The target is a peptidase S24 from Sphingomonas; the sequence shown may be only one domain of it.

Target sequence: MGIFHRFRVPAPVSPADARSRLDDLASRDKDASLASLSRMLRRRDGYLATFVRDGAPERLERKDRDLLAAYFRVDPFEFGEARDADAAA

Starting design, a minibinder of 83 residues: MSALIDLAKRIEEHAPEKFKKPKLPIWLALTSSEVSEEIEEKGENITVEEGLDIMIKALKKRRKETDEKLIKVLEEMKKSLRQ

Co-folded model of the target and the binder:
């Protein structure tokens, strides 16, 4: 149970920095808002606002992170390590 | 990377300046359930033209005033691919 440790990549983005990065990118984009980006992910309008403001979920699912990264043309790890969707099953 | 993300990137490569706006409406159309499910069914073999056709068909079915501008943008992109 406790013997599998993820090997951390140097200079990881903290959860707080990931939330701030998304908020910053969204605020700079003239076409997007956290609500409209949530709809792009096919989630309720408040989904990304809850992530940014409340840290829930703590980590984004991989598909959500990857879609946001593709939209903003940034490295997905700028939004922190992803939560594995397979682990949620 | 999913076929959807790969297609989205290829679409952006084919129309860089003319399609700086509307960026988000194109992404919303791509990620809608109707469009994204069909794109994922076709997989990585989907062409840019096929992807644009799927998007145009879905937008025409929903027929909203703001969609008319987006449909014209997508149809112009298709026309440039045929050159």
């Amino acid at each position: 149970m406790g013997i599998f440790h993820r090997f951390r990549v140097p200079a990881p983005v903290s959860p707080a920095d990931a939330r701030s990065r998304l908020d910053d990118l969204a605020s700079r984009d003239k076409d997007a808002s956290l609500a409209s980006l949530s709809r792009m992910l096919r989630r309720r309008d408040g989904y990304l606002a809850t992530f940014v403001r409340d840290g829930a979920p703590e980590r984004l699912e991989r598909k959500d992170r990857d879609l946001l990264a593709a939209y903003f043309r940034v490295d997905p790890f700028e939004f922190g390590e992803a939560r594995d969707a397979d682990a949620a099953a | 990377m999913s076929a959807l993300i790969d297609l989205a990137k290829r679409i952006e490569e084919h129309a860089p300046e003319k399609f700086k706006k509307p960026k988000l409406p194109i992404w919303l159309a791509l990620t809608s359930s109707e469009v994204s499910e069909e794109i994922e069914e076709k997989g990585e073999n989907i062409t840019v033209e096929e992807g644009l056709d799927i998007m145009i068909k879905a937008l025409k079915k929903r027929r909203k005033e703001t969609d008319e501008k987006l449909i014209k943008v997508l149809e112009e992109m298709k026309k440039s691919l045929r050159q």

Every structure and every effect on binding described here is computed; nothing has been measured.

What happens when the starting design takes two replacements together, K to F at position 9 in helix 1 and L to M at position 24 in helix 2?

Prediction: The pair is predicted to be advantageous, and it becomes the baseline. K9 only grazes the target's A70, whereas F9 packs against A70 and R73. L24 already sits against the target's D31, A32 and Y71, and M24 keeps all three while reaching S36 and L37. Elsewhere, the binder's K23 now packs on D31 and is no longer crowded by the like-charged R73, T31 gains L67, and I5 loses D66. More nonpolar contact probably helps, but the two replacements arrive together, so neither can claim the gain.

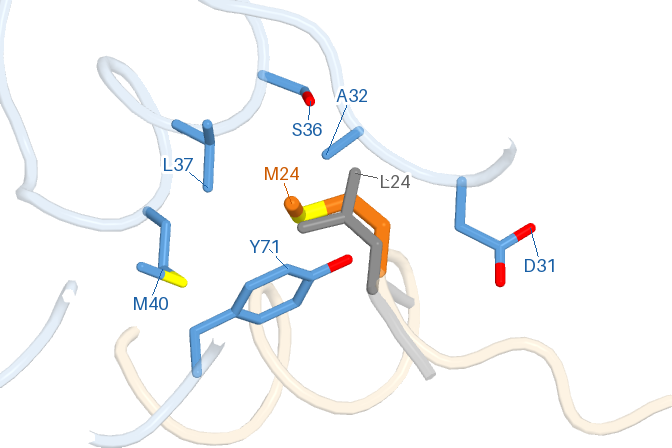
Replacement of L (gray) by M (orange) at position 24, with the target's D31, A32, S36, L37, M40 and Y71 in blue. In every panel, a dashed line is a polar contact in that particular model; the description keeps to bonds found in a majority of the models.

Does the baseline accept K to H at position 23, in helix 2?

Prediction: This replacement is predicted to be damaging, so the baseline stays as it is. K23 packs on the target's D31 and Y71, and its side chain hydrogen-bonds to the backbone of Y71. H23 merely brushes both residues, and the hydrogen bond is gone. Histidine is shorter than lysine, which probably explains the weaker hold.

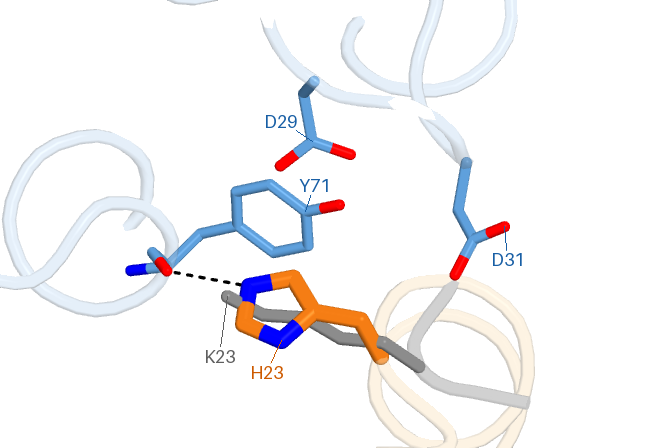
Replacement of K by H at position 23, with the target's D29, D31 and Y71.

What does E to K at position 13, in helix 1, do to the baseline?

Prediction: It is predicted to be advantageous, and K13 joins the baseline. Neither E13 nor K13 makes a steady contact with the target. The visible changes are small and lie elsewhere: the binder's I5 packs on D66 again, while T31 lets go of L67. One contact gained and one lost do not account for the improvement, so its cause stays open.

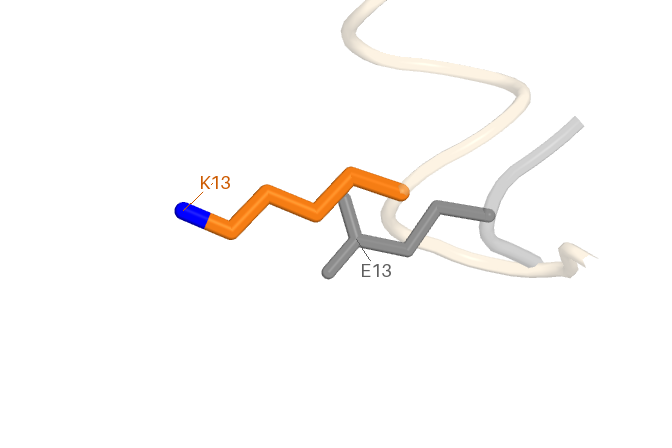
Replacement of E by K at position 13, where no target residue is close enough to be drawn.

Can the baseline take E to Q at position 12, in helix 1, along with T to E at position 66, in helix 5?

Prediction: Together these replacements are predicted to be damaging, and the baseline is unchanged. E12 forms a salt bridge with the target's R73; Q12 keeps only a hydrogen bond to it. Position 66 has no steady target contact with either residue. The loss of a negative charge facing a positive one is a likely factor, though this design alone cannot separate the two replacements.

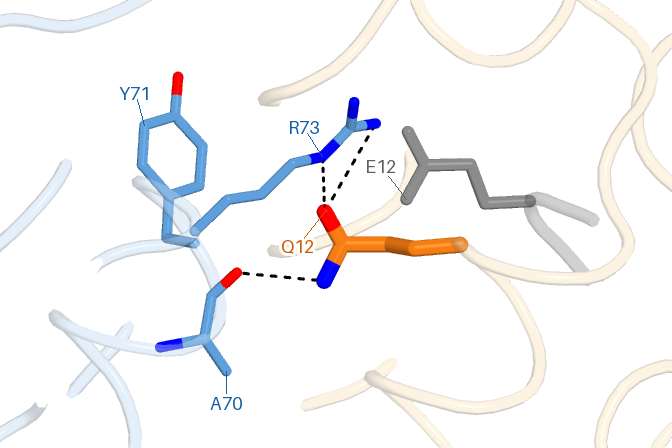
Replacement of E by Q at position 12, with the target's A70, Y71 and R73.

What if E to Q at position 12 is paired instead with K to E at position 18, in helix 2?

Prediction: This pair is predicted to be severely damaging, so the baseline holds. The model no longer settles on a trustworthy way for the binder to sit, and the new contacts cannot be read. In the baseline, E12 bridges to the target's R73, while K18 has no steady target contact. Losing the charge at position 12 may contribute, but the share due to position 18 is unknown.

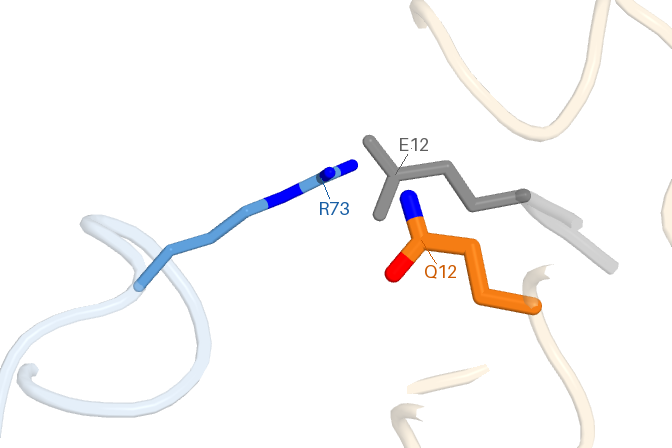
Replacement of E by Q at position 12, with the target's R73.

How does the baseline respond to A to E at position 58, in helix 4?

Prediction: The replacement is predicted to be severely damaging, and it is not carried forward. Position 58 touches the target neither before nor after, yet the whole binder shifts. I5 loses its packing on the target's L67, K23 loses D31, and the binder's R62 ends up near the target's R42, where two positive charges repel. The larger, charged side chain may be what disturbs the arrangement, though the contacts do not show how.

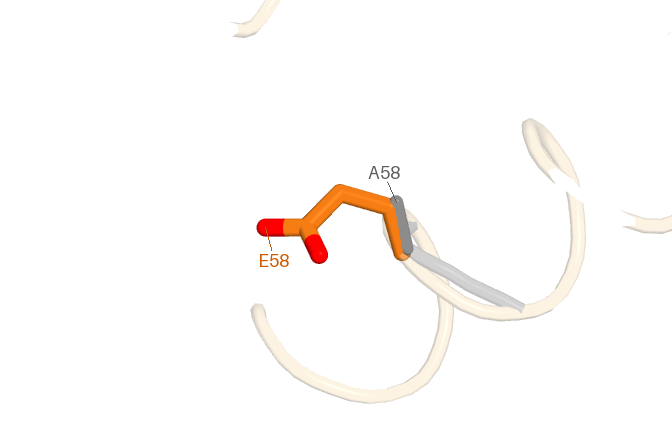
Replacement of A by E at position 58, with the old binder laid onto the new pose and no target residue close enough to be drawn.

Would L to W at position 28, in helix 2, suit the baseline?

Prediction: No; it is predicted to be severely damaging, and L28 remains. Leucine here packs against the target's R39 and M40. With tryptophan, no binding arrangement is predicted with confidence, so there are no new contacts to compare. Tryptophan is much bulkier than leucine, and the likely problem is a lack of room.

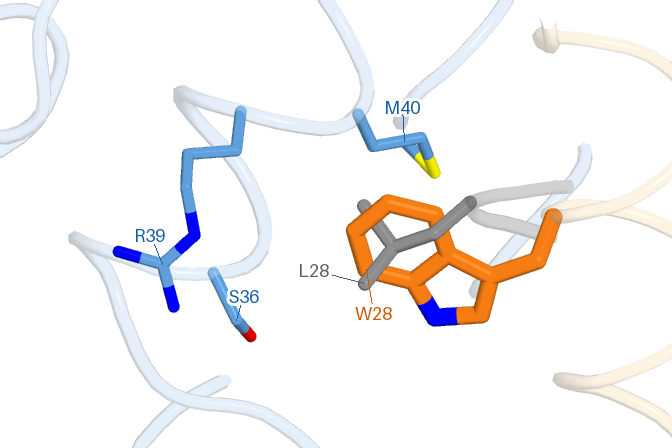
Replacement of L by W at position 28, with the target's S36, R39 and M40.

What follows from A to F at position 15, in a loop of the binder?

Prediction: The replacement is predicted to be tolerated, with essentially no change, and the baseline keeps A15. Neither side chain has a steady contact with the target. That fits the neutral result: even a large aromatic group makes little difference here.

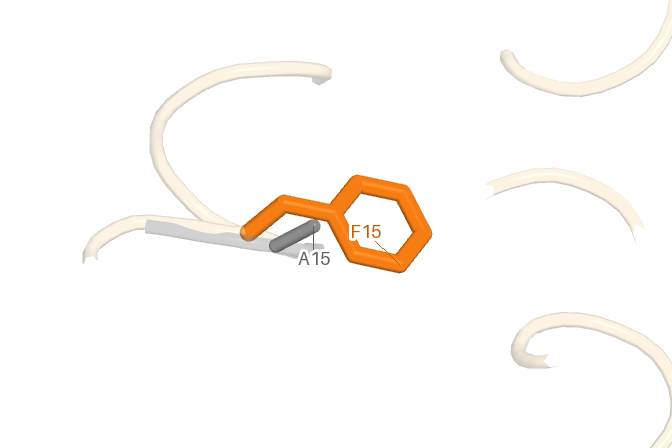
Replacement of A by F at position 15, where no target residue is close enough to be drawn.

Is Y an acceptable replacement for F at position 9, in helix 1?

Prediction: Tyrosine is predicted to be severely damaging here, so F9 stays in the baseline. F9 packs on the target's A70 and R73, but the design with Y9 yields no dependable pose. The two side chains differ only by a hydroxyl group, so its added polarity may be what this spot resists.

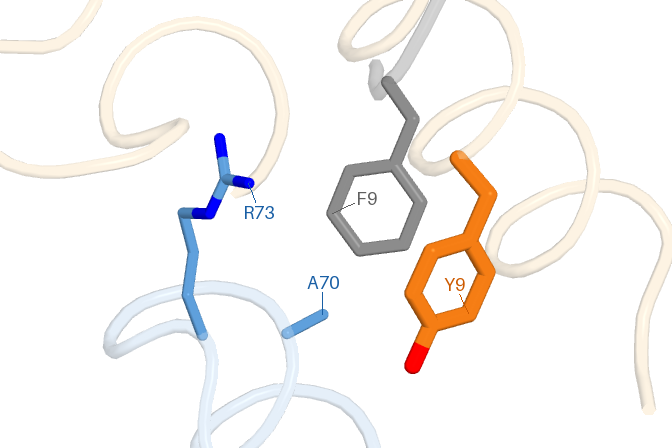
Replacement of F by Y at position 9, with the target's A70 and R73.

What does M to H at position 24, in helix 2, do?

Prediction: This replacement is predicted to be severely damaging, and the baseline does not move. M24 packs on five target residues: D31, A32, S36, L37 and Y71. With H24 the model gives no reliable placement of the binder. Histidine is more polar and less flexible than methionine, so it is probably a poor substitute in so broad a contact.

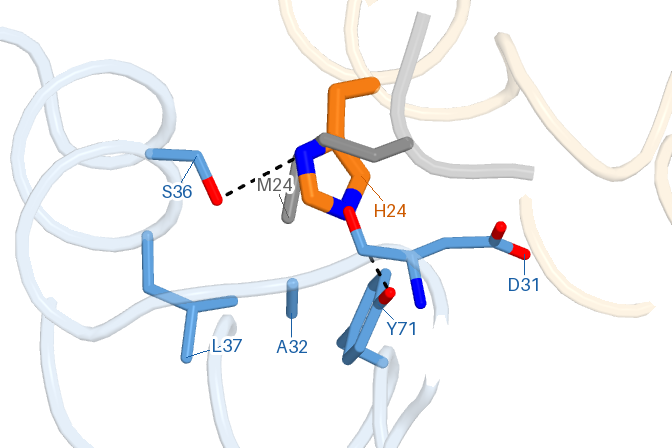
Replacement of M by H at position 24, with the target's D31, A32, S36, L37 and Y71.

Does adding a little bulk, V to I at position 48 in helix 4, change the baseline?

Prediction: It does, and the replacement is predicted to be damaging, so V48 is retained. Neither residue has a steady target contact. At the interface, the binder's M1 gains packing on L67 while I5 loses D66. This exchange does not clearly explain the drop.

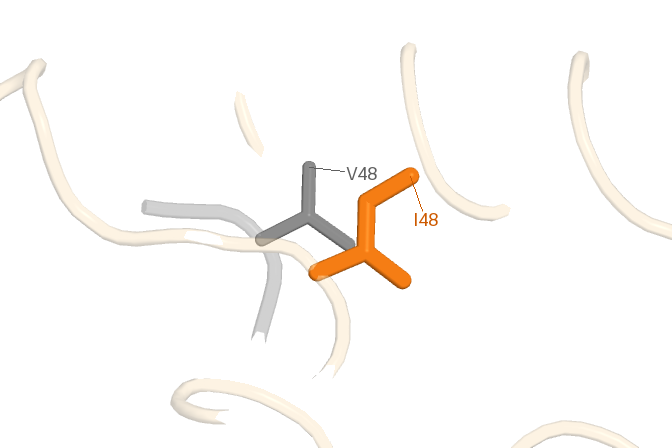
Replacement of V by I at position 48, where no target residue is close enough to be drawn.

Can I replace T at position 31, in helix 2?

Prediction: The replacement is predicted to be severely damaging, and T31 stays. Threonine packs on the target's M40 and also hydrogen-bonds, through its side chain, to the backbone of that residue. With I31 no confident arrangement emerges. Isoleucine's side chain cannot form a hydrogen bond, which is the likeliest reason for the loss.

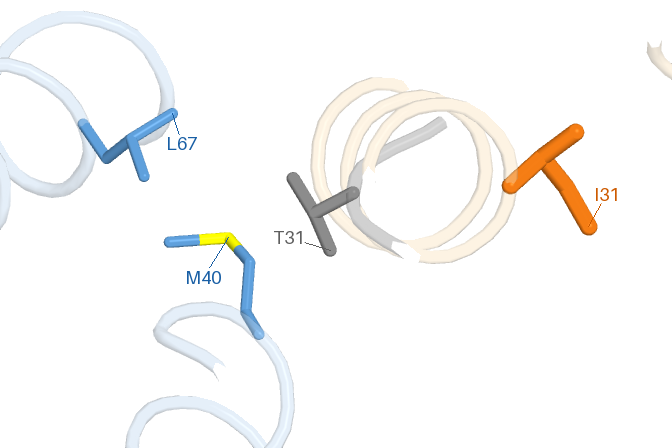
Replacement of T by I at position 31, laid onto the earlier design's pose, with the target's M40 and L67.

What does E to Q at position 12 do to the baseline when it is the only replacement?

Prediction: Alone, it is predicted to be damaging, and E12 is kept. The salt bridge to the target's R73 gives way to a hydrogen bond, as in the earlier pairing with E66. Glutamine is close to glutamate in size but carries no charge, so the charge itself seems to matter. Q12 therefore could account for harm in that pair without help from position 66. The pairing with E18 fares worse still, which hints that E18 adds to the damage.

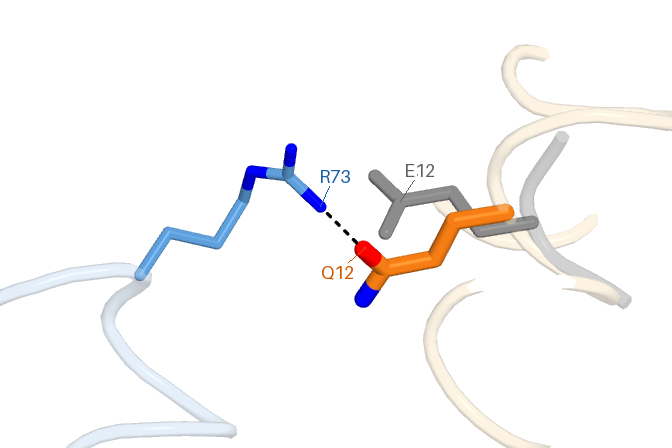
Replacement of E by Q at position 12, with the target's R73.

How does the baseline fare with M to P at position 24, in helix 2, and V to I at position 48, in helix 4?

Prediction: The two together are predicted to be severely damaging, and the baseline is unchanged. M24's broad packing can no longer be traced, because no trustworthy pose is found. I48 alone is already predicted to be harmful, but less so, which points to P24 as a probable further cost. Proline commonly disrupts helices, and it also lacks methionine's long side chain.

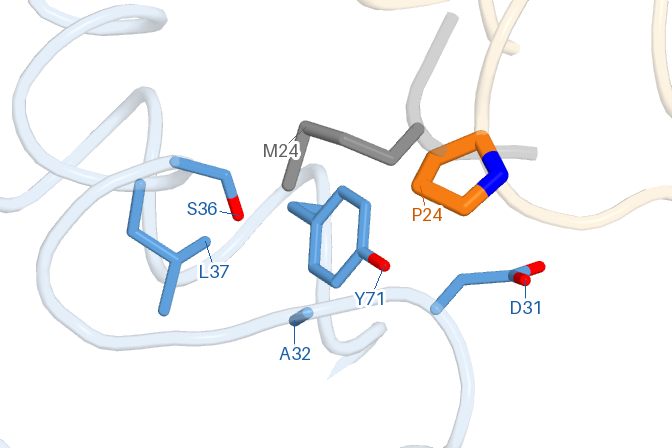
Replacement of M by P at position 24, laid onto the earlier design's pose, with the target's D31, A32, S36, L37 and Y71.

What is the effect of P to F at position 22, in helix 2?

Prediction: This replacement is predicted to be advantageous, and F22 enters the baseline. Neither P22 nor F22 has a steady contact with the target. Elsewhere, the binder's M1 and T31 both gain packing on L67, while K23 gives up its packing on D31. The added nonpolar contact may help, but how position 22 brings it about is not shown.

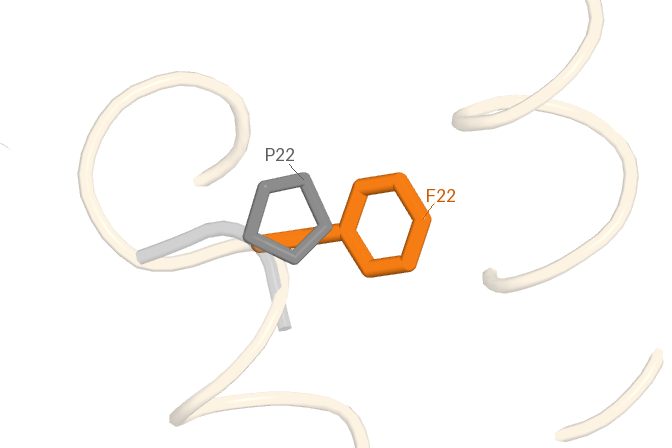
Replacement of P by F at position 22, where no target residue is close enough to be drawn.

Must position 9, in helix 1, be aromatic, or will F to M do?

Prediction: Methionine is predicted to be tolerated, on a par with phenylalanine, and the baseline keeps F9. M9 still packs on the target's A70 but gives up R73. Since both side chains are largely nonpolar, that shared character may matter more than an aromatic ring.

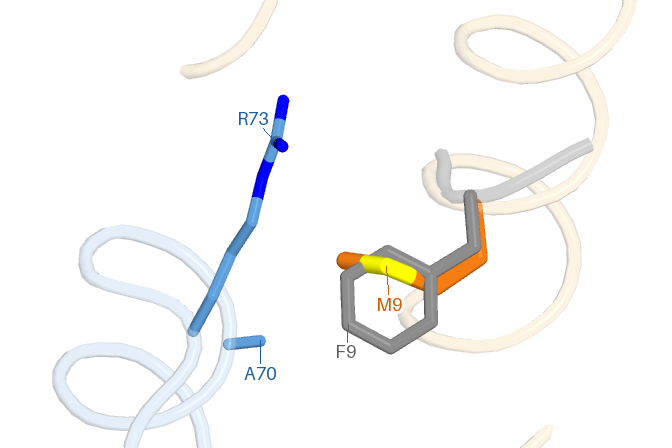
Replacement of F by M at position 9, with the target's A70 and R73.

What if M becomes D at position 24, in helix 2?

Prediction: Aspartate is predicted to be severely damaging here, so M24 remains. D24 still packs on the target's D31 and Y71 and adds a hydrogen bond to Y71, but contact with A32, S36 and L37 disappears. The neighboring K23 also loses its salt bridge with the target's D29. A short, charged side chain probably cannot replace methionine's nonpolar reach, and one new hydrogen bond does not make up for it.

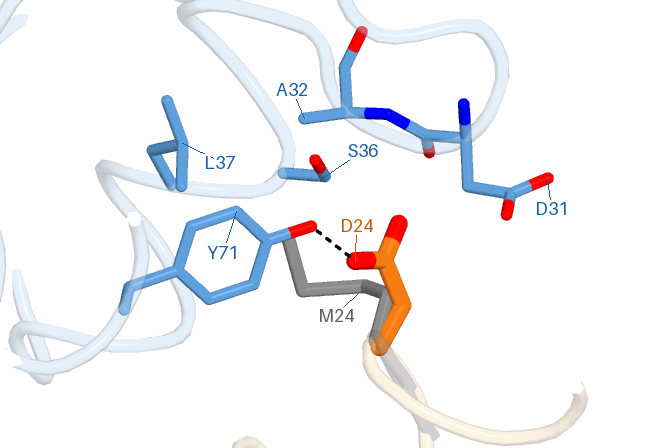
Replacement of M by D at position 24, with the target's D31, A32, S36, L37 and Y71.

And F to L at position 9, in helix 1?

Prediction: Leucine is predicted to be tolerated, with no real change, and F9 stays. L9 packs on the target's R73 but no longer on A70, the reverse of what M9 does. Either partial contact appears to be enough, provided the side chain is nonpolar.

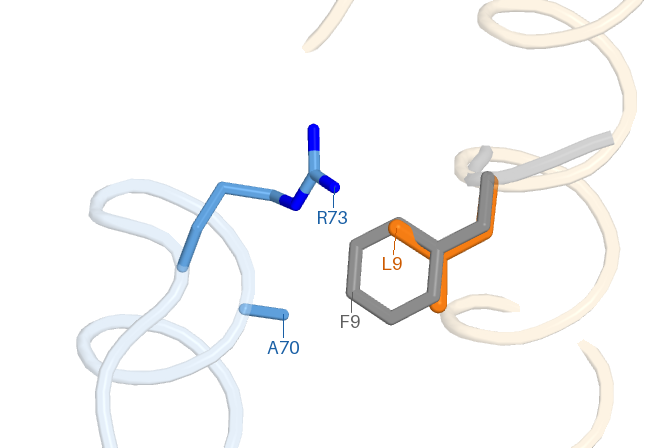
Replacement of F by L at position 9, with the target's A70 and R73.

Which design is the overall best, and how does it differ from the start?

Prediction: The best is the baseline carrying F9, K13, F22 and M24, and it is predicted to be far better than the starting design.

Final design: MSALIDLAFRIEKHAPEKFKKFKMPIWLALTSSEVSEEIEEKGENITVEEGLDIMIKALKKRRKETDEKLIKVLEEMKKSLRQ

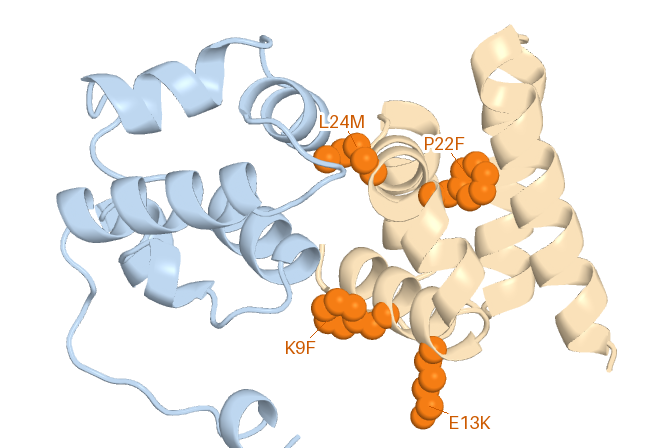
The whole final complex, with the target in pale blue, the binder in pale orange, and the side chains that differ from the start as orange spheres.

What does this target want from a binder?

Prediction: The predictions favor a nonpolar face on helices 1 and 2, framed by a few well-placed polar groups. Position 24 carries the broadest contact and favors a long, nonpolar side chain; histidine and aspartate are to be avoided, and probably proline. Position 9 accepts phenylalanine, methionine or leucine but not tyrosine. Position 28 favors leucine over bulky tryptophan. I5 and W27 also pack on the target, though no replacement tests them.

Among the polar positions, 12 favors a negative charge facing the target's R73, 23 favors lysine over histidine, and 31 favors threonine, which both packs and hydrogen-bonds at M40. S36 hydrogen-bonds to the target's R42 but is likewise untested.

Residues away from the interface matter too. K13 and F22 are predicted to help without touching the target, while E58 and I48 are predicted to harm, so a position without contacts is not automatically free to change.